# Mutations in an antibody Fv directed at an archaeal aspartic protease

The target was a clan AA aspartic protease from Thermoprotei, possibly a single domain of it.

Target sequence: MAFHVGITFAEVEISGRRYRALVDTGFNGELVVSRRVAEEAGLRPFRTRERVLADGRVVKTGVAVAVVKINGEETEAFVEILDELPLDVLIGVYALERLGYVVDPRTGRLEKIGMYLI

Starting Fv: VH: QVQLVQSGAEVKETGESLNISCKVSGNSFTNYAISWVRQMPGNGLEWMGRINPGDSDTNYRPSFQGHVTISADKSTSTAYLQWRSLKASDTAMYYCARNLYFSGNDWNGEFAINIWGQGTMVTVSS VL: EIVMTQSPLTLPVTPGAPASISCRSSQSVLASEGLSQVDWYLQKPGQSPQLLIYLALVRASGVPDRFSGSGSGTDFTLKISRVEAEDVGVYYCMQRDDLYDFGQGTRLEIK

In silico complex, binder last:
């Protein structure tokens, strides 16, 4: 079994505030933040969503929108707020791929590959 | 830091051609659409059109279709607004502006315009 | 094309007073996610426009919290809770549901 030993981080700005985000290759969403980060960045949820955590618990997230900058590339993005998040910011691989990044499975580094045409 | 730097002011006569430029620095040029916006003297903002530099897809406000050409050069990270034959009514300030895109899967609207060039004043005399 | 109609076109305000600017679209600009595709811009004298509020509701980075946006569908409002001298300029709403259309602008002036 080939495996990826390193933990991958990306730098993000959310509404002008800088954070270090953990890249989660198993996350199907865009960004998830703690309540503290949401308050610091001034995020205002406009609706809620239910999520099932890895341990089977059902939790609610607030859903907000923000302009985010991920390694220097800006986008409008949905940002979910999860009170139970034990870290500041989690970013899904899907969001990174939309901005032209992939995780190099050998090194754990983000690599720029260009825009997807879909 | 992303910057959009436009070419300098132009003084022209009717019937002349003109090509003004908008150079983008500080990020990937092909990831973001570029809009052109006109502001006639004493008037409000008017979106003219945009280009996606990645595939050269362009869209124009119908009133500008055929009168101006919007293009981009990926090798120089530069967008252009071009007239084949200027009219006196083309006297205006012209802005280029960068669109963002929305990373959500279901987004089917347009993208925000968040970074603007400094403007290029074009004066056309008869 | 979507017509964006602003009211008032000129807004004189006493320093420290609240201000409110209305924007109405000729058709709904509601996106499938429940967000209205209207942004607000300020053009200060002699400057390029700057983004204030996007998707009707969200303050852009660096915009003071005295600015707020509200509304949905066809009717939108920009509010300034306490007007300051630096707020002088022309305010535009812009729809982005079908390409782009600006409102005619609201000139905010200090009395």
């Amino acid at each position: 079994m080939a495996f990826h030993v390193g933990i991958t981080f990306a730098e993000v700005e959310i509404s002008g505030r800088r954070y270090r985000a953990l890249v989660d290759t198993g996350f199907n969403g865009e960004l998830v933040v703690s309540r503290r980060v949401a308050e610091e960045a001034g995020l205002r949820p406009f609706r809620t969503r239910e999520r099932v955590l890895a341990d089977g618990r059902v939790v609610k997230t607030g859903v907000a929108v923000a302009v985010v900058k991920i390694n220097g590339e800006e986008t409008e993005a949905f940002v979910e707020i999860l009170d139970e998040l034990p870290l500041d910011v989690l970013i899904g691989v899907y969001a990174l791929e939309r901005l032209g990044y992939v995780v190099d499975p050998r090194t754990g580094r983000l690599e720029k590959i260009g825009m997807y045409l879909i | 830091q992303v910057q959009l730097v436009q070419s300098g002011a132009e003084v022209k006569e009717t019937g002349e051609s003109l090509n003004i430029s908008c150079k983008v620095s500080g990020n990937s040029f092909t990831n973001y659409a570029i809009s052109w916006v006109r502001q006639m003297p004493g008037n409000g903002l008017e979106w003219m059109g945009r280009i996606n530099p990645g595939d050269s897809d362009t869209n124009y406000r119908p009133s500008f279709q055929g009168h101006v050409t919007i293009s981009a050069d990926k090798s120089t990270s530069t967008a252009y607004l071009q007239w084949r034959s200027l009219k006196a009514s083309d006297t205006a300030m012209y802005y280029c502006a960068r669109n963002l895109y929305f990373s959500g899967n279901d987004w089917n609207g347009e993208f925000a315009i968040n970074i603007w060039g400094q403007g290029t004043m074009v004066t056309v005399s008869s | 094309e979507i017509v964006m109609t602003q009211s008032p076109l000129t807004l004189p305000v006493t320093p420290g007073a609240p201000a409110s600017i209305s924007c109405r679209s000729s058709q709904s600009v509601l996106a499938s996610e429940g967000l209205s595709q209207v942004d607000w811009y300020l053009q200060k004298p002699g400057q390029s426009p700057q983004l204030l509020i996007y998707l009707a509701l969200v303050r852009a980075s660096g915009v003071p919290d005295r600015f707020s946006g509200s509304g949905s569908g066809t009717d939108f409002t920009l509010k300034i809770s306490r007007v300051e001298a630096e707020d002088v300029g022309v305010y535009y709403c812009m729809q982005r549901d079908d390409l782009y259309d600006f409102g005619q602008g609201t000139r905010l002036e200090i009395k």

The site centred on the target strand from Glu74 to Phe78, where acidic side chains lay near hydrophobic ones on neighbouring strands and a helix. Numbering is sequential along each chain, and antibody residues are marked heavy or light. All structures and binding effects were computed rather than measured. Each variant was built on the best design so far, the baseline, and only mutations predicted to improve it were carried forward.

Variant 1. Heavy N27A altered a residue without steady target contact, and heavy L100N replaced a leucine lying against target Val67, Glu74 and Glu76. This variant was predicted to bind far more weakly than the baseline. No reliable pose emerged; a polar amide may have been a poor partner for target Val67.

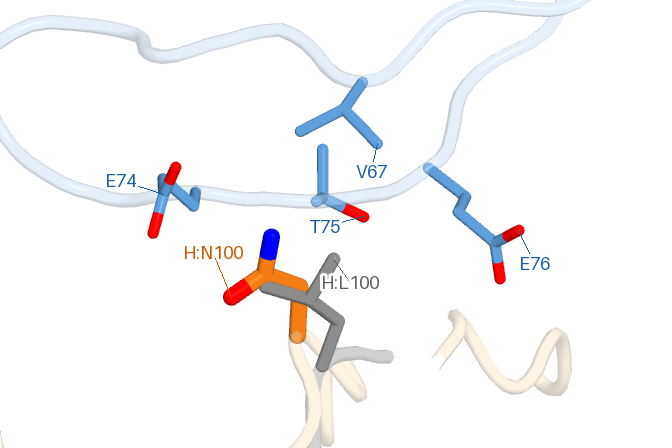
Heavy L100N overlaid on the earlier pose near target Val67 and Glu74 to Glu76, with the old side chain gray, the new one orange and target residues blue. Throughout, dashed lines are the polar contacts of just the one model drawn; the description keeps to bonds found in a majority of the models.

Variant 2. Heavy Y32R replaced a tyrosine hydrogen-bonded to target Glu73 and the Glu74 backbone, while heavy F102W enlarged a residue lacking stable contact. Predicted recognition was much poorer. The complex could not be modelled confidently, leaving the cause unclear.

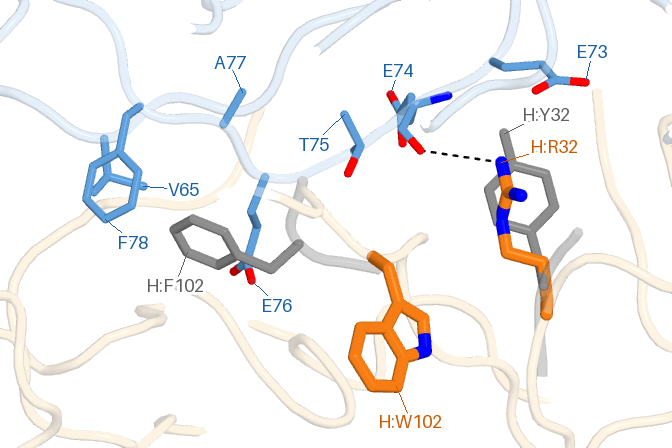
Heavy Y32R and F102W with target Val65 and Glu73 to Phe78.

Variant 3. Heavy G104N changed a glycine with no lasting contact, and light S61N a serine that grazed target Ser15 and Gly16. Together they strongly disfavored modelled binding. The pose became uncertain, which the sparse original contacts did not explain.

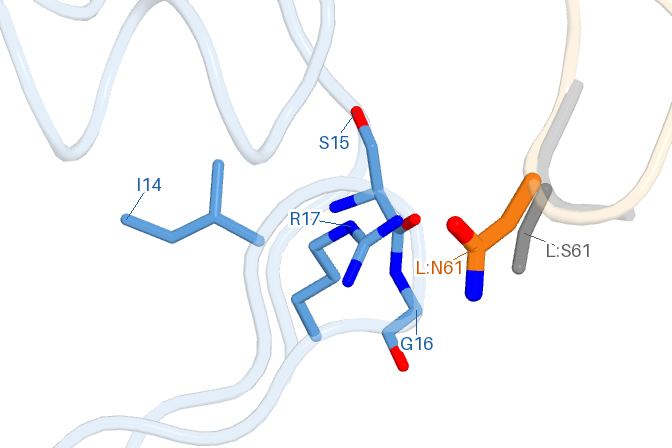
Light S61N overlaid on the earlier pose near target Ile14 to Arg17.

Variant 4. Heavy N31D, heavy Y101H and light Y54S were combined. Heavy Asn31 had hydrogen-bonded to target Glu73 and touched Met115, heavy Tyr101 had rested on target Thr75 and Leu99, and light Tyr54 had covered target Ala66, Val67 and Glu76. The predicted effect was favorable, and this became the baseline. Heavy His101 paired backbone to backbone with target Glu76, light Ser54 hydrogen-bonded to the same glutamate, and heavy Phe102 and Gly104 gained backbone bonds. Smaller side chains may have let the heavy CDR3 loop settle along the strand, outweighing the like charges of heavy Asp31 and target Glu73.

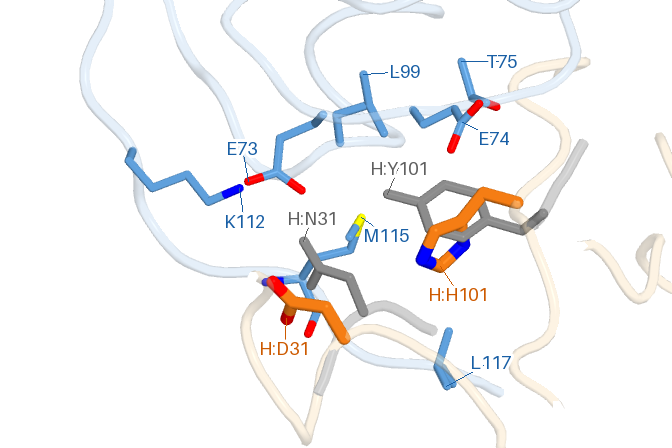
Heavy Y101H and N31D with target Glu73, Thr75, Leu99, Met115 and Leu117.

Variant 5. Heavy F102P replaced a ring lying against target Val65 and Glu76 to Phe78. Heavy S103N replaced a serine that hydrogen-bonded to target Glu30 and paired with the Glu76 backbone. Computed engagement was greatly reduced. No dependable pose remained; proline, which restricts the backbone and lacks an amide hydrogen, may have disturbed the pairing.

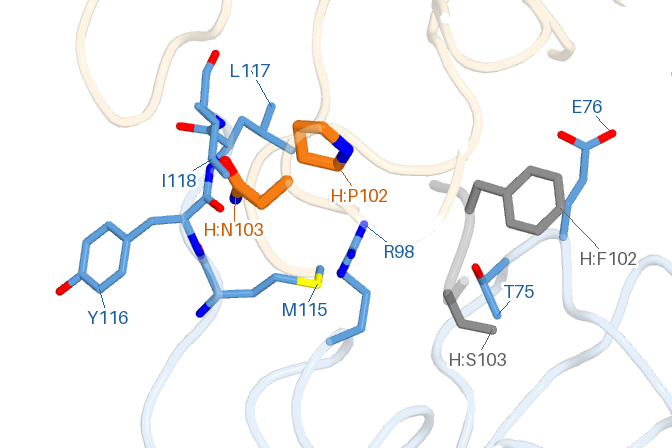
Heavy S103N and F102P overlaid on the earlier pose near target Thr75, Glu76 and Arg98.

Variant 6. Heavy F102M and S103Q replaced the same two strand-contacting residues. This variant was expected to bind far more weakly. Its placement was unresolved; methionine may have substituted poorly for the flat ring, or glutamine may have been too polar near target Ala95.

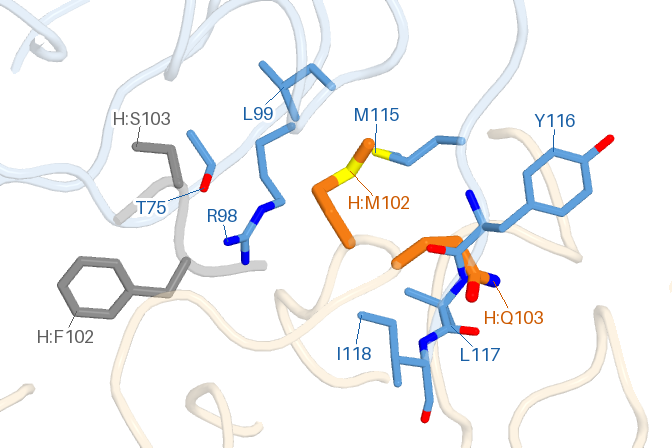
Heavy S103Q and F102M overlaid on the earlier pose near target Thr75, Arg98 and Leu99.

Variant 7. Heavy S103G removed the hydroxyl near target Glu30, heavy N114G removed an amide bonded to target Glu74, and light G34Y enlarged a glycine skimming target Phe46 and Arg47. Predicted recognition was much poorer. No credible pose was obtained, perhaps because the added glycines loosened the loop while deleting polar contacts.

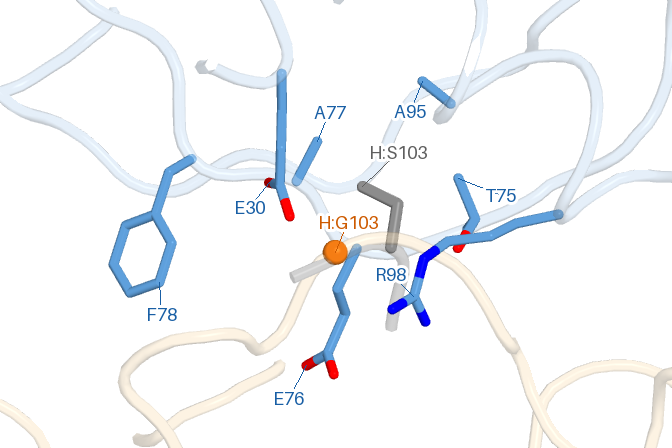
Heavy S103G with target Glu30, Thr75 to Phe78, Ala95 and Arg98.

Variant 8. Heavy H101Q changed the histidine touching target Thr75, Met115 and Leu117, and heavy F102R replaced the ring beside target Val65 and Phe78. The pair strongly disfavored predicted binding. The pose was again uncertain; a charged side chain probably suited that hydrophobic patch poorly.

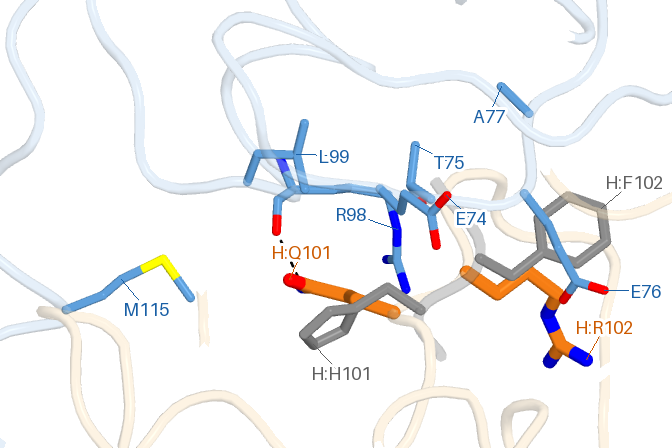
Heavy H101Q and F102R with target Glu74 to Ala77, Arg98, Leu99 and Met115.

Variant 9. Heavy D31N reverted the aspartate near target Glu73, and heavy S103L replaced the serine contacting target Glu30, Thr75, Ala95 and Arg98. The computed effect was favorable, making this the baseline. Heavy Asn31 regained its hydrogen bond to target Glu73. Heavy Leu103 reached target Ala77, Ala95 and Leu99 and extended backbone pairing to Phe78, while light Glu33 formed salt bridges with target Arg47 and Arg49. Hydrophobic filling and relief of charge repulsion could both have contributed.

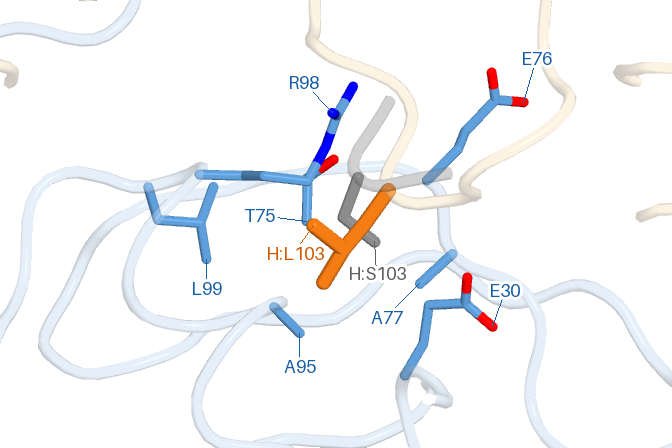
Heavy S103L with target Glu30, Ala77, Ala95, Arg98 and Leu99.

Variant 10. Heavy L103S reverted the leucine between the target's strand and helix, and light E33D shortened the glutamate bridging to target Arg47 and Arg49. Modelled engagement was greatly reduced. The pose shifted: heavy Ser103 contacted only target Arg98, heavy His101 lost its backbone pairing, and light Asp33 made no salt bridge. Both shorter side chains plausibly fell short of their former partners.

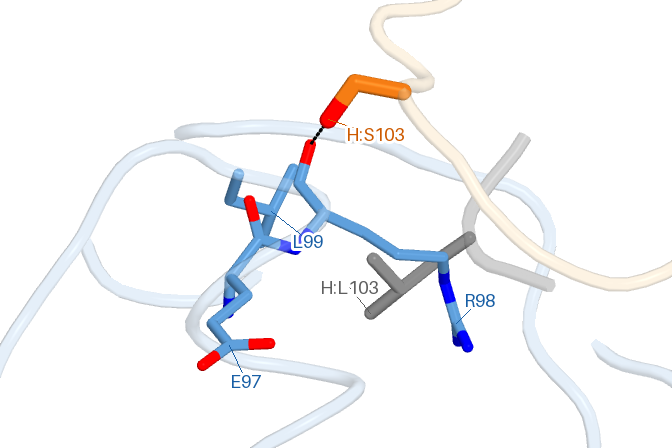
Heavy L103S near target Glu97, Arg98 and Leu99, with the old binder overlaid on the new pose.

Variant 11. Heavy G54S altered a glycine without steady contact, and light G34A one that brushed target Arg47. This variant was predicted to bind about as strongly as the baseline and was not retained. Contacts were unchanged, suggesting room for small additions at these peripheral positions.

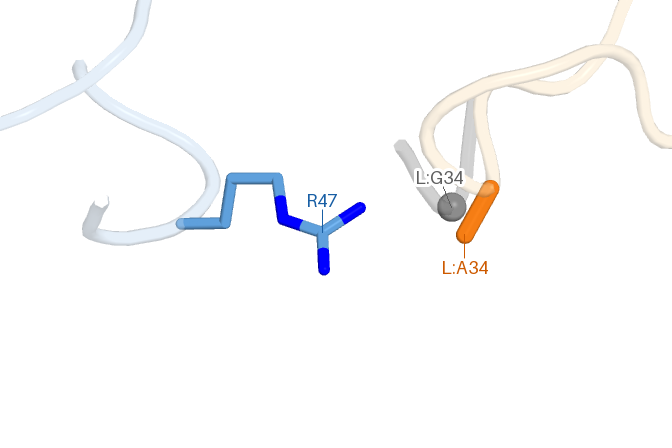
Light G34A beside target Arg47.

Variant 12. Heavy A112Y enlarged an alanine in marginal contact with target Glu76, and light S32R changed a serine with no stable partner. Predicted recognition was much poorer. Heavy Tyr112 lay against target Val67 and Glu76 and light Arg32 found no partner, while heavy Leu103 lost its pairing with target Phe78. The bulky ring may have pushed the loop out of alignment.

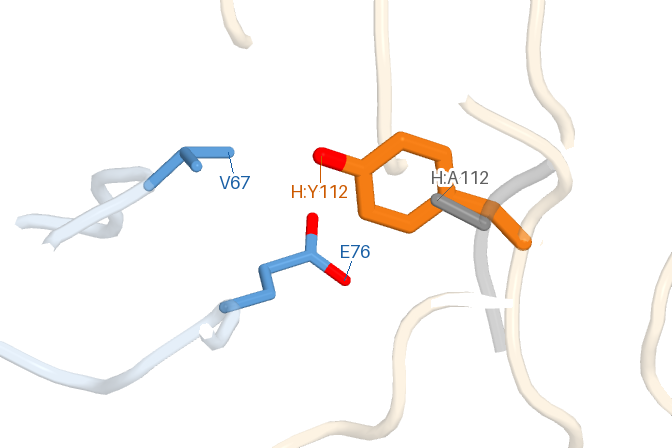
Heavy A112Y with target Val67 and Glu76.

Variant 13. Heavy T30N changed a residue lacking steady contact, and light S54Q lengthened the serine bonded to target Glu76. The pair was roughly neutral for computed binding and was not retained. Light Gln54 kept the hydrogen bond, so either polar side chain appeared adequate.

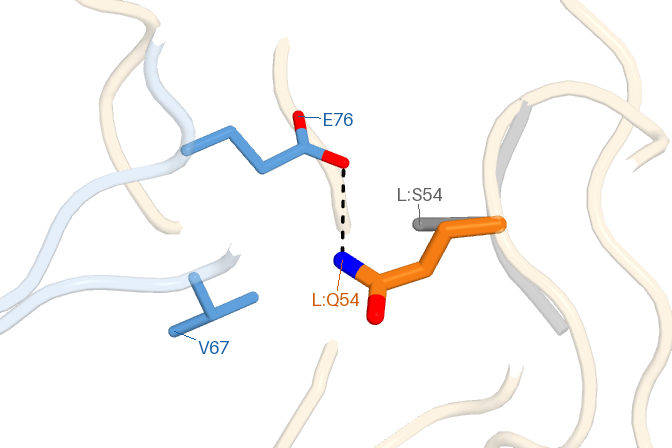
Light S54Q with target Val67 and Glu76.

Variant 14. Heavy A112S and light G34I replaced residues that only grazed target Glu76 and Arg47, respectively. The predicted effect was unfavorable. Heavy Ser112 added no contact; light Ile34 met target Phe46, but light Glu33 lost its backbone bond to target Arg47 and salt bridge to Arg49. Since alanine had been tolerated at light position 34, the branched bulk may have displaced this neighbour.

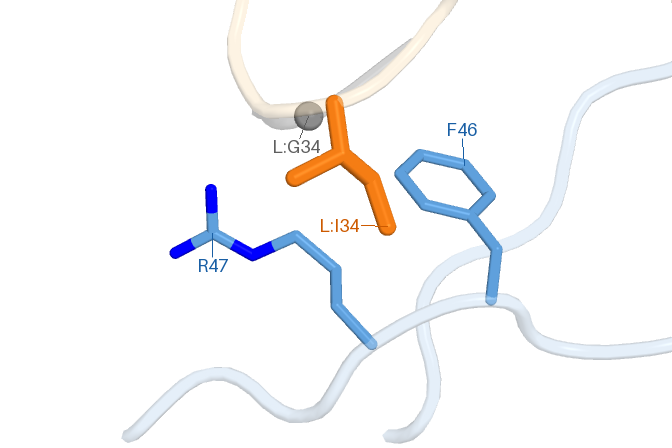
Light G34I with target Phe46 and Arg47.

Variant 15. Heavy Y32M replaced the tyrosine bonded to target Glu73 and Glu74, and heavy N105K changed an asparagine whose backbone bonded to target Glu30. Modelled engagement improved, and this became the baseline. Heavy Met32 made no steady contact, and heavy Lys105 kept the backbone bond. Heavy His101, Phe102 and Trp107 gained packing against target Leu99, Ala77 and Phe78, respectively, while heavy Arg98 lost its salt bridge to target Glu74. Better seating of the loop may have outweighed the polar losses, though neither mutation was isolated.

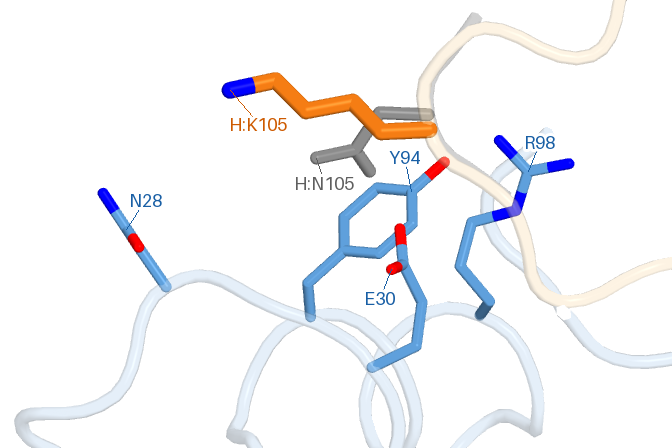
Heavy N105K with target Asn28, Glu30, Tyr94 and Arg98.

Variant 16. Heavy N27E changed an asparagine resting on target Lys112, and heavy G104V a glycine lightly touching target Glu30 and Phe78. This variant was predicted to bind far more weakly. Heavy Glu27 lay near the acidic target Glu73. Heavy Val104 met target Phe78, but the backbone bonds from heavy Leu103 to target Phe78 and heavy Lys105 to target Glu30 disappeared. As variant 3 also hinted, the loop may have needed glycine here.

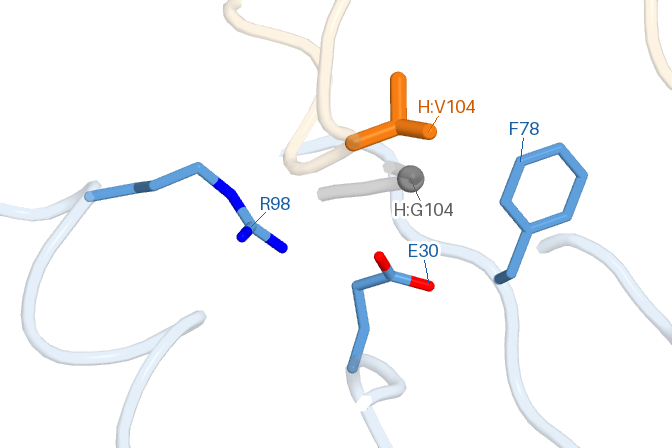
Heavy G104V with target Glu30, Phe78 and Arg98.

The best design was variant 15, carrying heavy Y32M, Y101H, S103L and N105K and light Y54S. It was predicted to bind far better than the starting Fv, with a confidently modelled interface.

Final Fv: VH: QVQLVQSGAEVKETGESLNISCKVSGNSFTNMAISWVRQMPGNGLEWMGRINPGDSDTNYRPSFQGHVTISADKSTSTAYLQWRSLKASDTAMYYCARNLHFLGKDWNGEFAINIWGQGTMVTVSS VL: EIVMTQSPLTLPVTPGAPASISCRSSQSVLASEGLSQVDWYLQKPGQSPQLLISLALVRASGVPDRFSGSGSGTDFTLKISRVEAEDVGVYYCMQRDDLYDFGQGTRLEIK

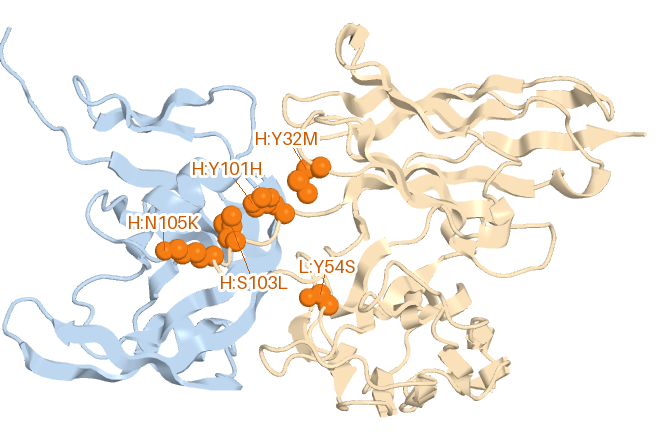
The final complex, with the target pale blue, the antibody pale orange and side chains differing from the start as orange spheres.

Overall, the predictions favored a heavy CDR3 loop paired backbone to backbone with target Glu76 and Phe78. Its preferred side chains were histidine at heavy 101, an aromatic ring at heavy 102 against target Ala77 and Phe78, and leucine at heavy 103 between target Ala77, Ala95 and Leu99. Heavy Trp107 and light Leu35 added hydrophobic cover around target Phe78. The acidic strand was matched by a polar donor at light 54 and by light Arg96 at target Glu76, and by heavy Asn114 at target Glu74.

Although mutations were never tested singly, the predictions argued against replacing heavy Leu100, Phe102 or Gly104, shortening heavy Leu103 or light Glu33, and adding bulk at heavy 112 or light 34. New side-chain contacts did not appear to compensate for lost backbone pairing.